Engineer: The target is a Peptidase S26 domain-containing protein from Pseudomonadota: MDSIVLARLPADAAALAAQRGYLPAHIPLLKRVGAVASQHVCIIAGQVRIDGVPMAVALSADRLGRPLPSWAHCRLLLEDELFLLSATNPASFDSRYFGPVSASVVIGVARPVWHGAQP

The starting binder is a nanobody: QVQLQESGGGLVQPGGSLRLSCAASGRTDNIEYSSWFRQAPGKEREFVATAATIGGLTFYADSVQGRFTVSRDNAKNTVYLQMNSLKPEDTAVYYCAIIKPTPGIGTDVYWGQGTQVTVSS

How does it sit?

Analyst: Numbering each chain sequentially, binder Phe59 in CDR2 lies across target strand residues Ile4 to Leu6, Leu30 and Gly108 to Ala110. Framework Phe37 and Trp111 meet target Ile27, while CDR3 sets Ile105 among target loop and helix residues. All structures and binding effects here are computed, not measured in a laboratory.

Engineer: What about Tyr33Met/Gly55Pro in the binder?

Analyst: Tyr33 in CDR1 touches target Leu30 and hydrogen-bonds to the Pro28 backbone; Gly55 in CDR2 has no lasting contact. Predicted affinity rises, making this the current lead. Met33 meets target Leu6, Leu29 and Leu30, and the binder gains contacts with target Thr88 and Asn89. Flexible methionine may suit the leucines, or proline may stiffen CDR2; their effects cannot be separated.

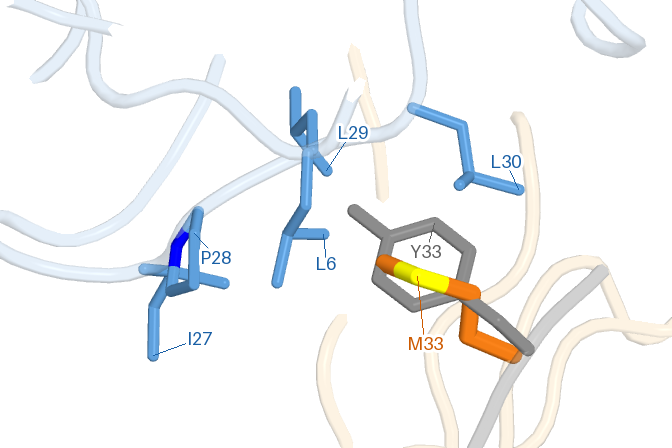
Tyr33Met beside target Leu6 and Ile27 to Leu30, with the old side chain gray, the new one orange and target residues blue. Here and below, any dashes link polar atoms that lie close in one sampled model; the description keeps to bonds found in a majority of the models.

Engineer: And Thr102Tyr?

Analyst: Thr102 in CDR3 has no consistent partner. The replacement is predicted to weaken binding. Tyrosine only grazes target Ala91, and the contacts leave the decline unexplained.

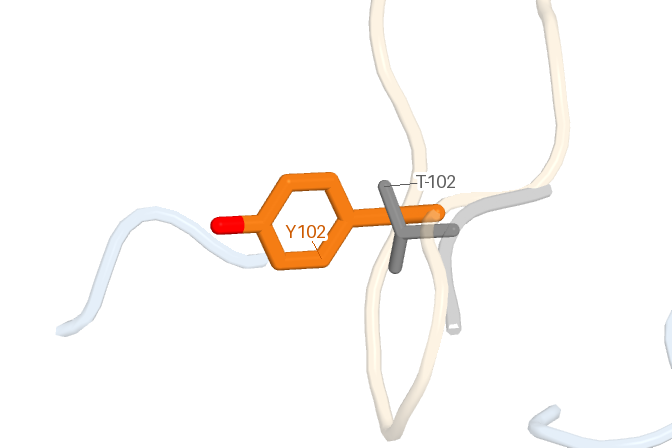
Thr102Tyr, with no target residue near enough to draw.

Engineer: How does Pro101Val fare?

Analyst: Pro101 in CDR3 rests against target Asn89. The modelled interface deteriorates. Valine keeps that contact, so proline's value may lie in restraining the loop.

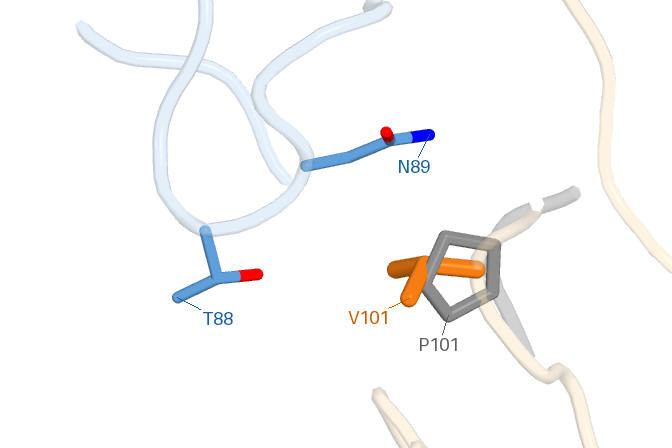
Pro101Val near target Thr88 and Asn89.

Engineer: What happens with Ile99Tyr/Ile105Pro?

Analyst: In CDR3, Ile99 brushes target Ile27 and Leu29, while Ile105 nestles among target Tyr22, Leu59, Leu68, Ala91, Phe93 and Tyr97. Predicted affinity falls sharply. Tyr99 meets Ile27, but Pro105 reaches only target Asp62, Leu68 and Phe93. Proline probably underfills this hydrophobic pocket, though tyrosine may share the blame.

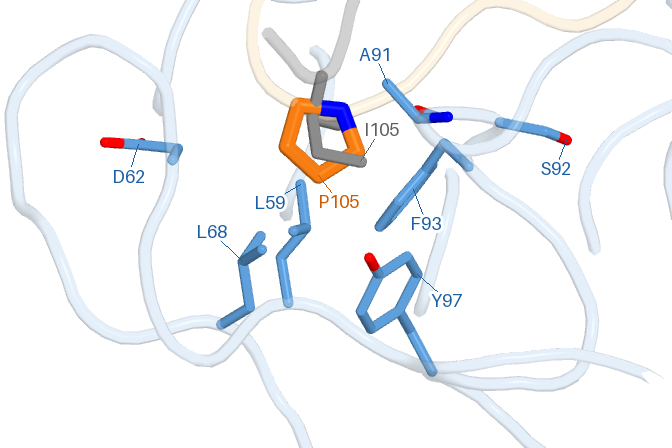
Ile105Pro among target residues including Asp62, Leu68, Phe93 and Tyr97.

Engineer: Take Pro103Glu/Gly106Leu/Val109Thr, all in CDR3.

Analyst: Pro103 skims target Arg63, Gly106 lightly touches target Tyr22, Asn89 and Ala91, and Val109 contacts target Pro24. This mutant is predicted to destabilize the complex greatly. Glu103 forms no salt bridge, Thr109 keeps Pro24, and Leu106 presses on Tyr22 and Arg63. Replacing glycine may distort the loop, but this mutant alone cannot show that.

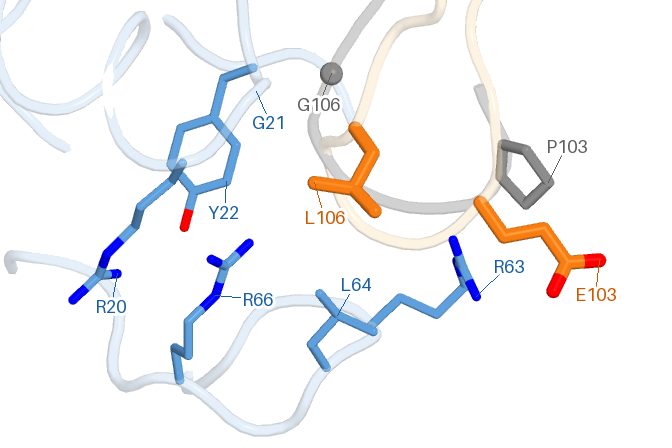
Gly106Leu and Pro103Glu near target Tyr22, Arg63 and their neighbours.

Engineer: What of Ala52Gly/Phe59His/Gly104Ala?

Analyst: Ala52 in CDR2 touches target Leu30, Phe59 covers the target strands, and Gly104 in CDR3 grazes target Ala91. The combination is expected to reduce affinity severely. No reliable binding arrangement emerges. Polar histidine on a hydrophobic surface is one plausible cause.

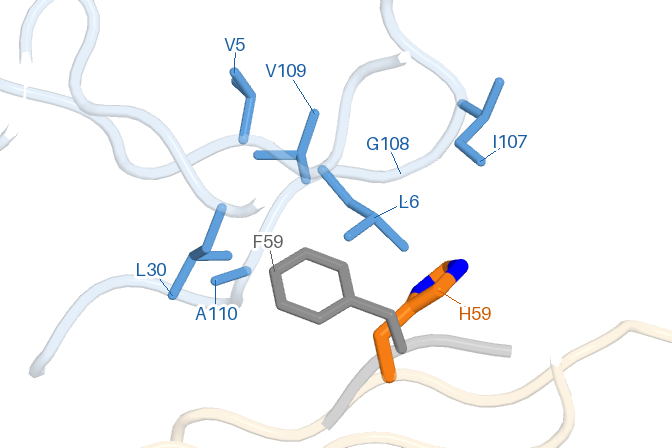
Phe59His by target Val5, Leu6, Leu30 and Ile107 to Ala110.

Engineer: And Ile99Tyr/Pro101Phe/Gly104Leu?

Analyst: Ile99 lightly meets target Ile27 and Leu29, Pro101 contacts target Asn89, and Gly104 skims target Ala91. The modelled interface deteriorates badly. The binder's placement becomes uncertain, so contacts offer no explanation, though losing proline fits the Pro101Val result.

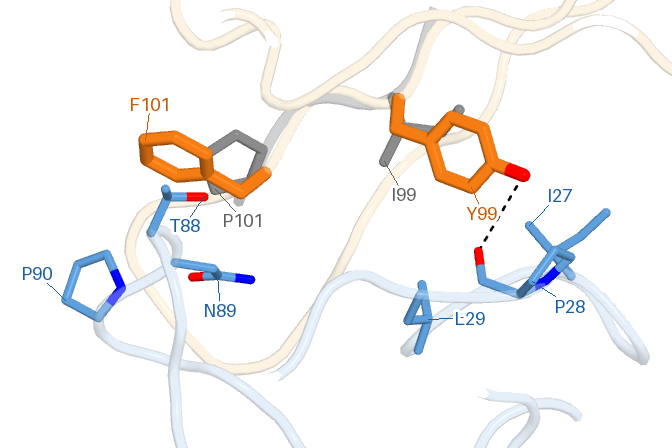
Pro101Phe and Ile99Tyr near target Ile27 to Leu29 and Thr88 to Pro90.

Engineer: What does Leu57Asn/Pro103Gly do?

Analyst: Leu57 in CDR2 lies against target Ile4 and Ala110; Pro103 hardly reaches target Arg63. The pair is predicted to weaken binding. Asn57 keeps Ala110 and hydrogen-bonds to the target Arg111 backbone but loses Ile4, while Gly103 has no stable contact. Reduced hydrophobic cover or a looser CDR3 could be responsible.

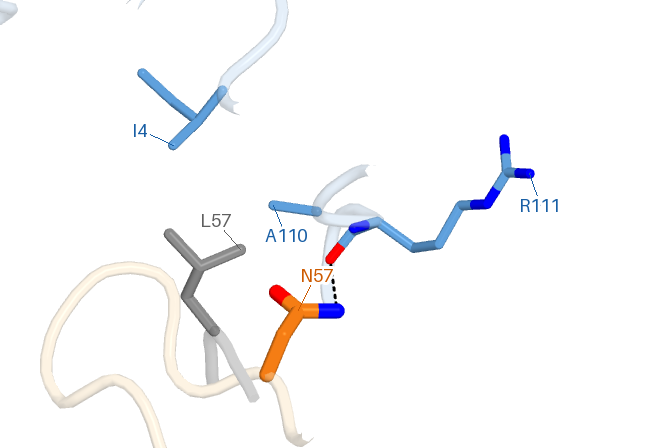
Leu57Asn beside target Ile4, Ala110 and Arg111.

Engineer: How about Ile99Trp alone?

Analyst: Ile99 sits just within reach of target Ile27 and Leu29. Predicted affinity falls. Tryptophan contacts Ile27 and hydrogen-bonds to the target Pro28 backbone, but binder Trp111 loses Ile27, and binder Thr107 loses target Leu29 and a hydrogen bond to target Tyr22. The large ring seems to displace its neighbours.

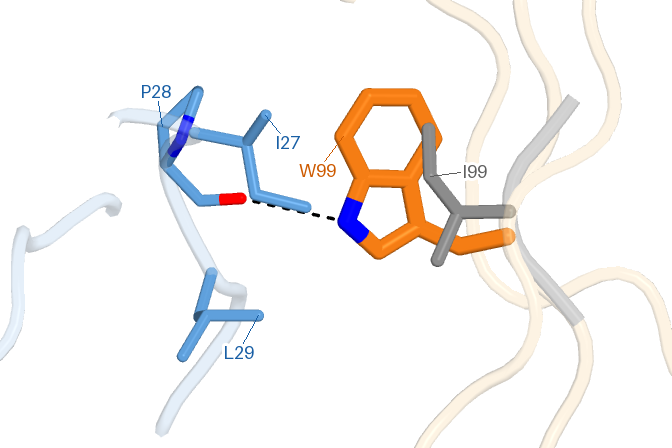
Ile99Trp next to target Ile27, Pro28 and Leu29.

Engineer: And Thr50Tyr?

Analyst: Thr50 in CDR2 rests on target Leu6. This replacement is predicted to destabilize the complex. Tyrosine keeps Leu6 and adds packing and a backbone hydrogen bond at target Pro28, yet binder Leu57 loses target Ile4. Its bulk may shift CDR2.

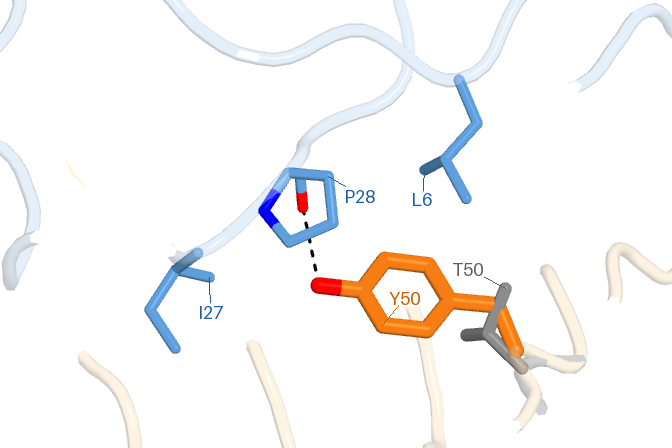
Thr50Tyr near target Leu6, Ile27 and Pro28.

Engineer: What comes of Pro101Arg/Ile105Gly?

Analyst: Pro101 touches target Asn89, and Ile105 fills the pocket around target Phe93. Predicted affinity falls steeply, and no trustworthy pose remains. Glycine would empty the pocket and arginine would remove proline's restraint; either could matter.

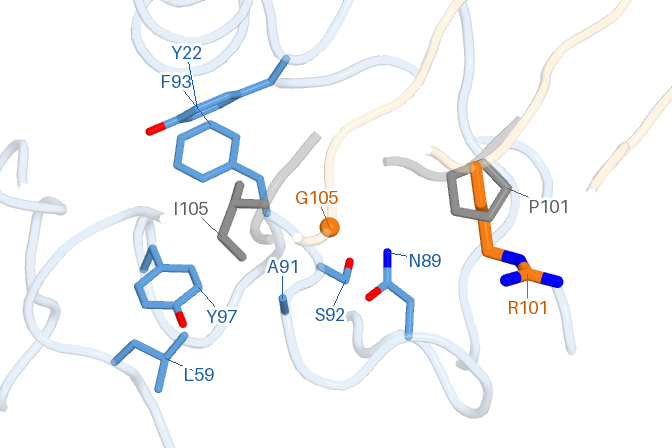
Ile105Gly and Pro101Arg near target residues including Tyr22, Asn89, Phe93 and Tyr97.

Engineer: Consider Ala52Val/Ile105Pro.

Analyst: Ala52 contacts target Leu30, and Ile105 occupies its pocket. The mutant is expected to reduce affinity greatly. Val52 keeps Leu30, but binder Met33 loses target Leu6 and Leu29. Pro105 gains target Asp62 and a backbone hydrogen bond with Phe93, while losing Leu59, Ala91 and Tyr97. Poorer pocket filling again seems likely, perhaps compounded by crowding from valine.

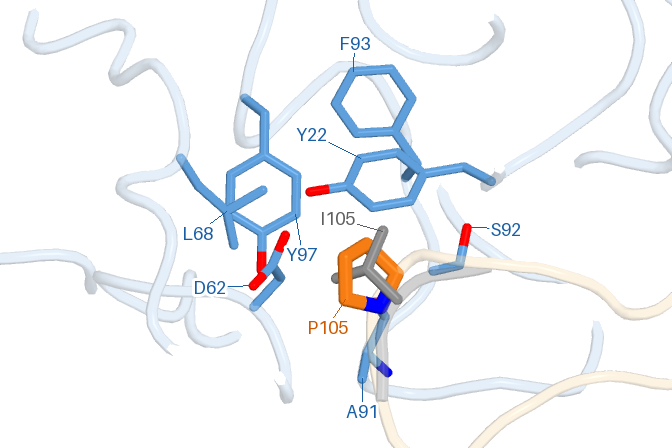
Ile105Pro among target residues including Tyr22, Asp62, Leu68 and Phe93.

Engineer: What about Gly106Leu by itself?

Analyst: Gly106 lies loosely by target Tyr22, Asn89 and Ala91. The modelled interface deteriorates sharply. Leucine leans on Tyr22 and target Arg63, while binder Thr107 loses target Leu29 and a hydrogen bond to Tyr22. The loop probably needs glycine's small size or backbone freedom, which could also explain the earlier mutant containing Leu106.

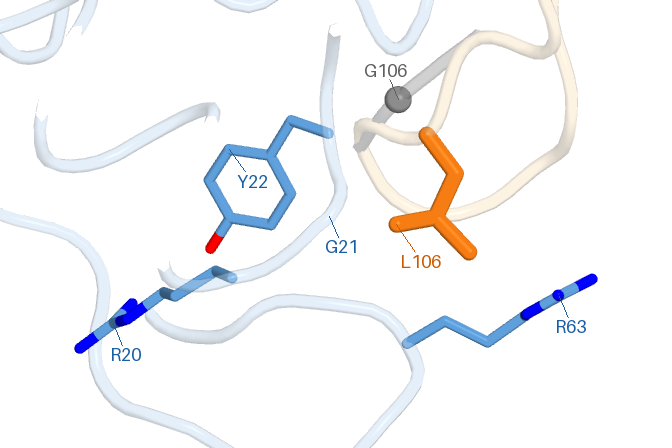
Gly106Leu beside target Arg20 to Tyr22 and Arg63.

Engineer: How does Leu57Ile/Ile99Leu/Gly104Phe fare?

Analyst: Leu57 contacts target Ile4 and Ala110, Ile99 brushes target Ile27 and Leu29, and Gly104 skims target Ala91. Together they are predicted to strengthen binding, and this becomes the current lead. Ile57 keeps Ala110, Leu99 settles against Ile27, and Phe104 meets target Arg63. Aromatic rings pair well with arginine, and leucine may fit without tryptophan's crowding, but no replacement can be credited alone.

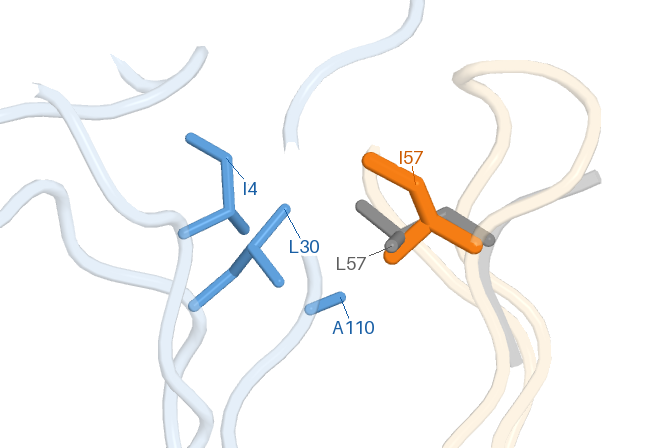
Leu57Ile near target Ile4, Leu30 and Ala110.

Engineer: And Thr107Trp?

Analyst: Thr107 in CDR3 shares a backbone hydrogen bond with target Tyr22, touches target Leu23 and Leu29, and hydrogen-bonds to target Asn89. The replacement is expected to enhance affinity and joins the current lead. Tryptophan retains the backbone bond and both leucines, and now packs against target Asn89, Ser92 and Phe93. Its broad ring probably fills space threonine leaves open.

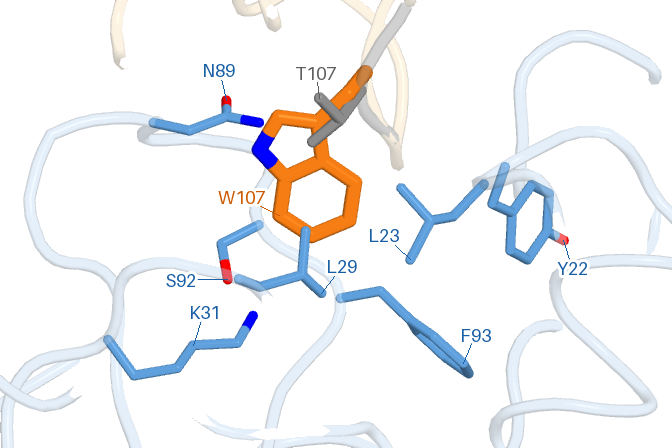
Thr107Trp among target residues including Tyr22, Leu23, Leu29, Asn89, Ser92 and Phe93.

Engineer: What happens with Glu32Trp/Pro101Leu?

Analyst: Glu32 in CDR1 hydrogen-bonds to target Thr88 and the Asn89 backbone; Pro101 rests on Asn89. Predicted affinity falls. Trp32 trades those bonds for contact with target Leu29 and Leu30, while Leu101 keeps Asn89. Lost polar pairing, lost loop rigidity or both may be at work.

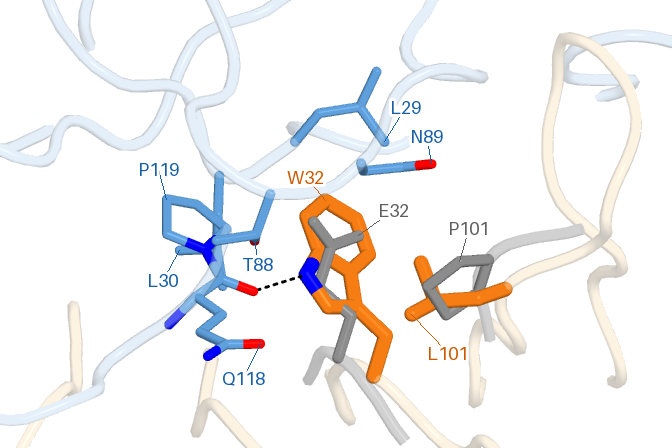
Glu32Trp and Pro101Leu near target residues including Leu29, Leu30, Thr88 and Asn89.

Engineer: And Gly56Leu/Gly106Leu?

Analyst: Gly56 in CDR2 grazes target Val113, and the Gly106 backbone now hydrogen-bonds to target Asn89 and Ala91. The pair is predicted to destabilize the complex greatly. Leu56 still only grazes Val113, while Leu106 gives up those bonds to lean on target Tyr22 and Arg63. Given its effect alone, Gly106Leu is the likelier cause.

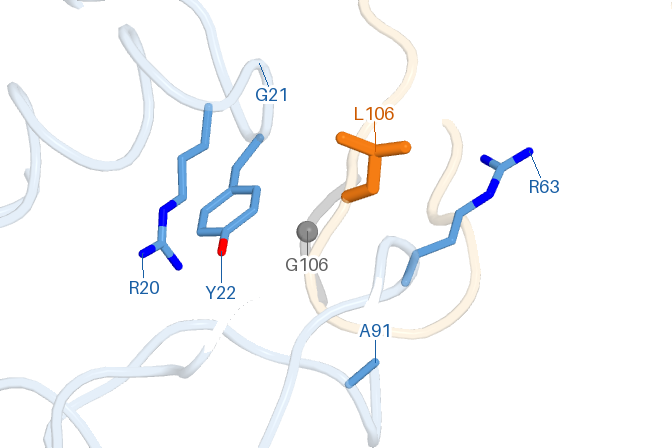
Gly106Leu near target Arg20 to Tyr22, Arg63 and Ala91.

Engineer: Which design is best overall?

Analyst: The one carrying Tyr33Met/Gly55Pro/Leu57Ile/Ile99Leu/Gly104Phe/Thr107Trp, with a confidently modelled interface and predicted affinity far above the start: QVQLQESGGGLVQPGGSLRLSCAASGRTDNIEMSSWFRQAPGKEREFVATAATIPGITFYADSVQGRFTVSRDNAKNTVYLQMNSLKPEDTAVYYCAILKPTPFIGWDVYWGQGTQVTVSS

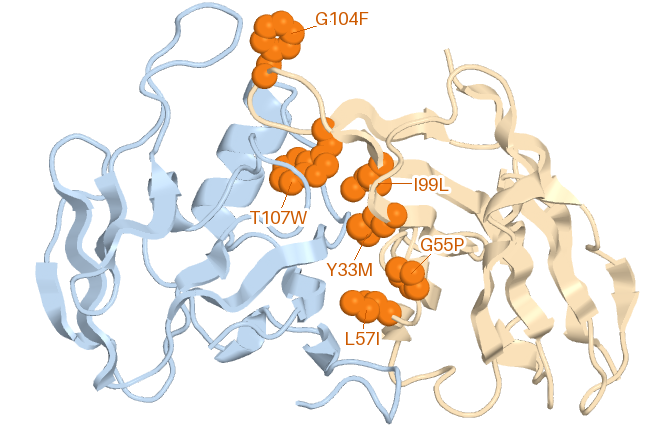
The final complex, with the target pale blue, the binder pale orange and side chains differing from the start as orange spheres.

Engineer: So what does this target want from a binder?

Analyst: The predictions favor hydrophobic cover of its strands by binder Phe59, supported by Met33, Phe47 and Ile57, and of target Ile27 by binder Phe37, Leu99 and Trp111. In CDR3, they favor Ile105 in the pocket, tryptophan at 107 reaching from target Leu23 to Phe93, and proline at 101 and glycine at 106, probably for loop shape. Binder Glu32 supplies hydrogen bonds to target Thr88 and Asn89, and Phe104 covers target Arg63.

They disfavor leucine at binder position 106, valine at 101, tryptophan at 99 and tyrosine at 50 or 102. Proline or glycine at 105 and polar residues at 57 or 59 also look unfavorable, though that evidence comes only from combined replacements. Added contacts appear to help only when the surrounding fit survives.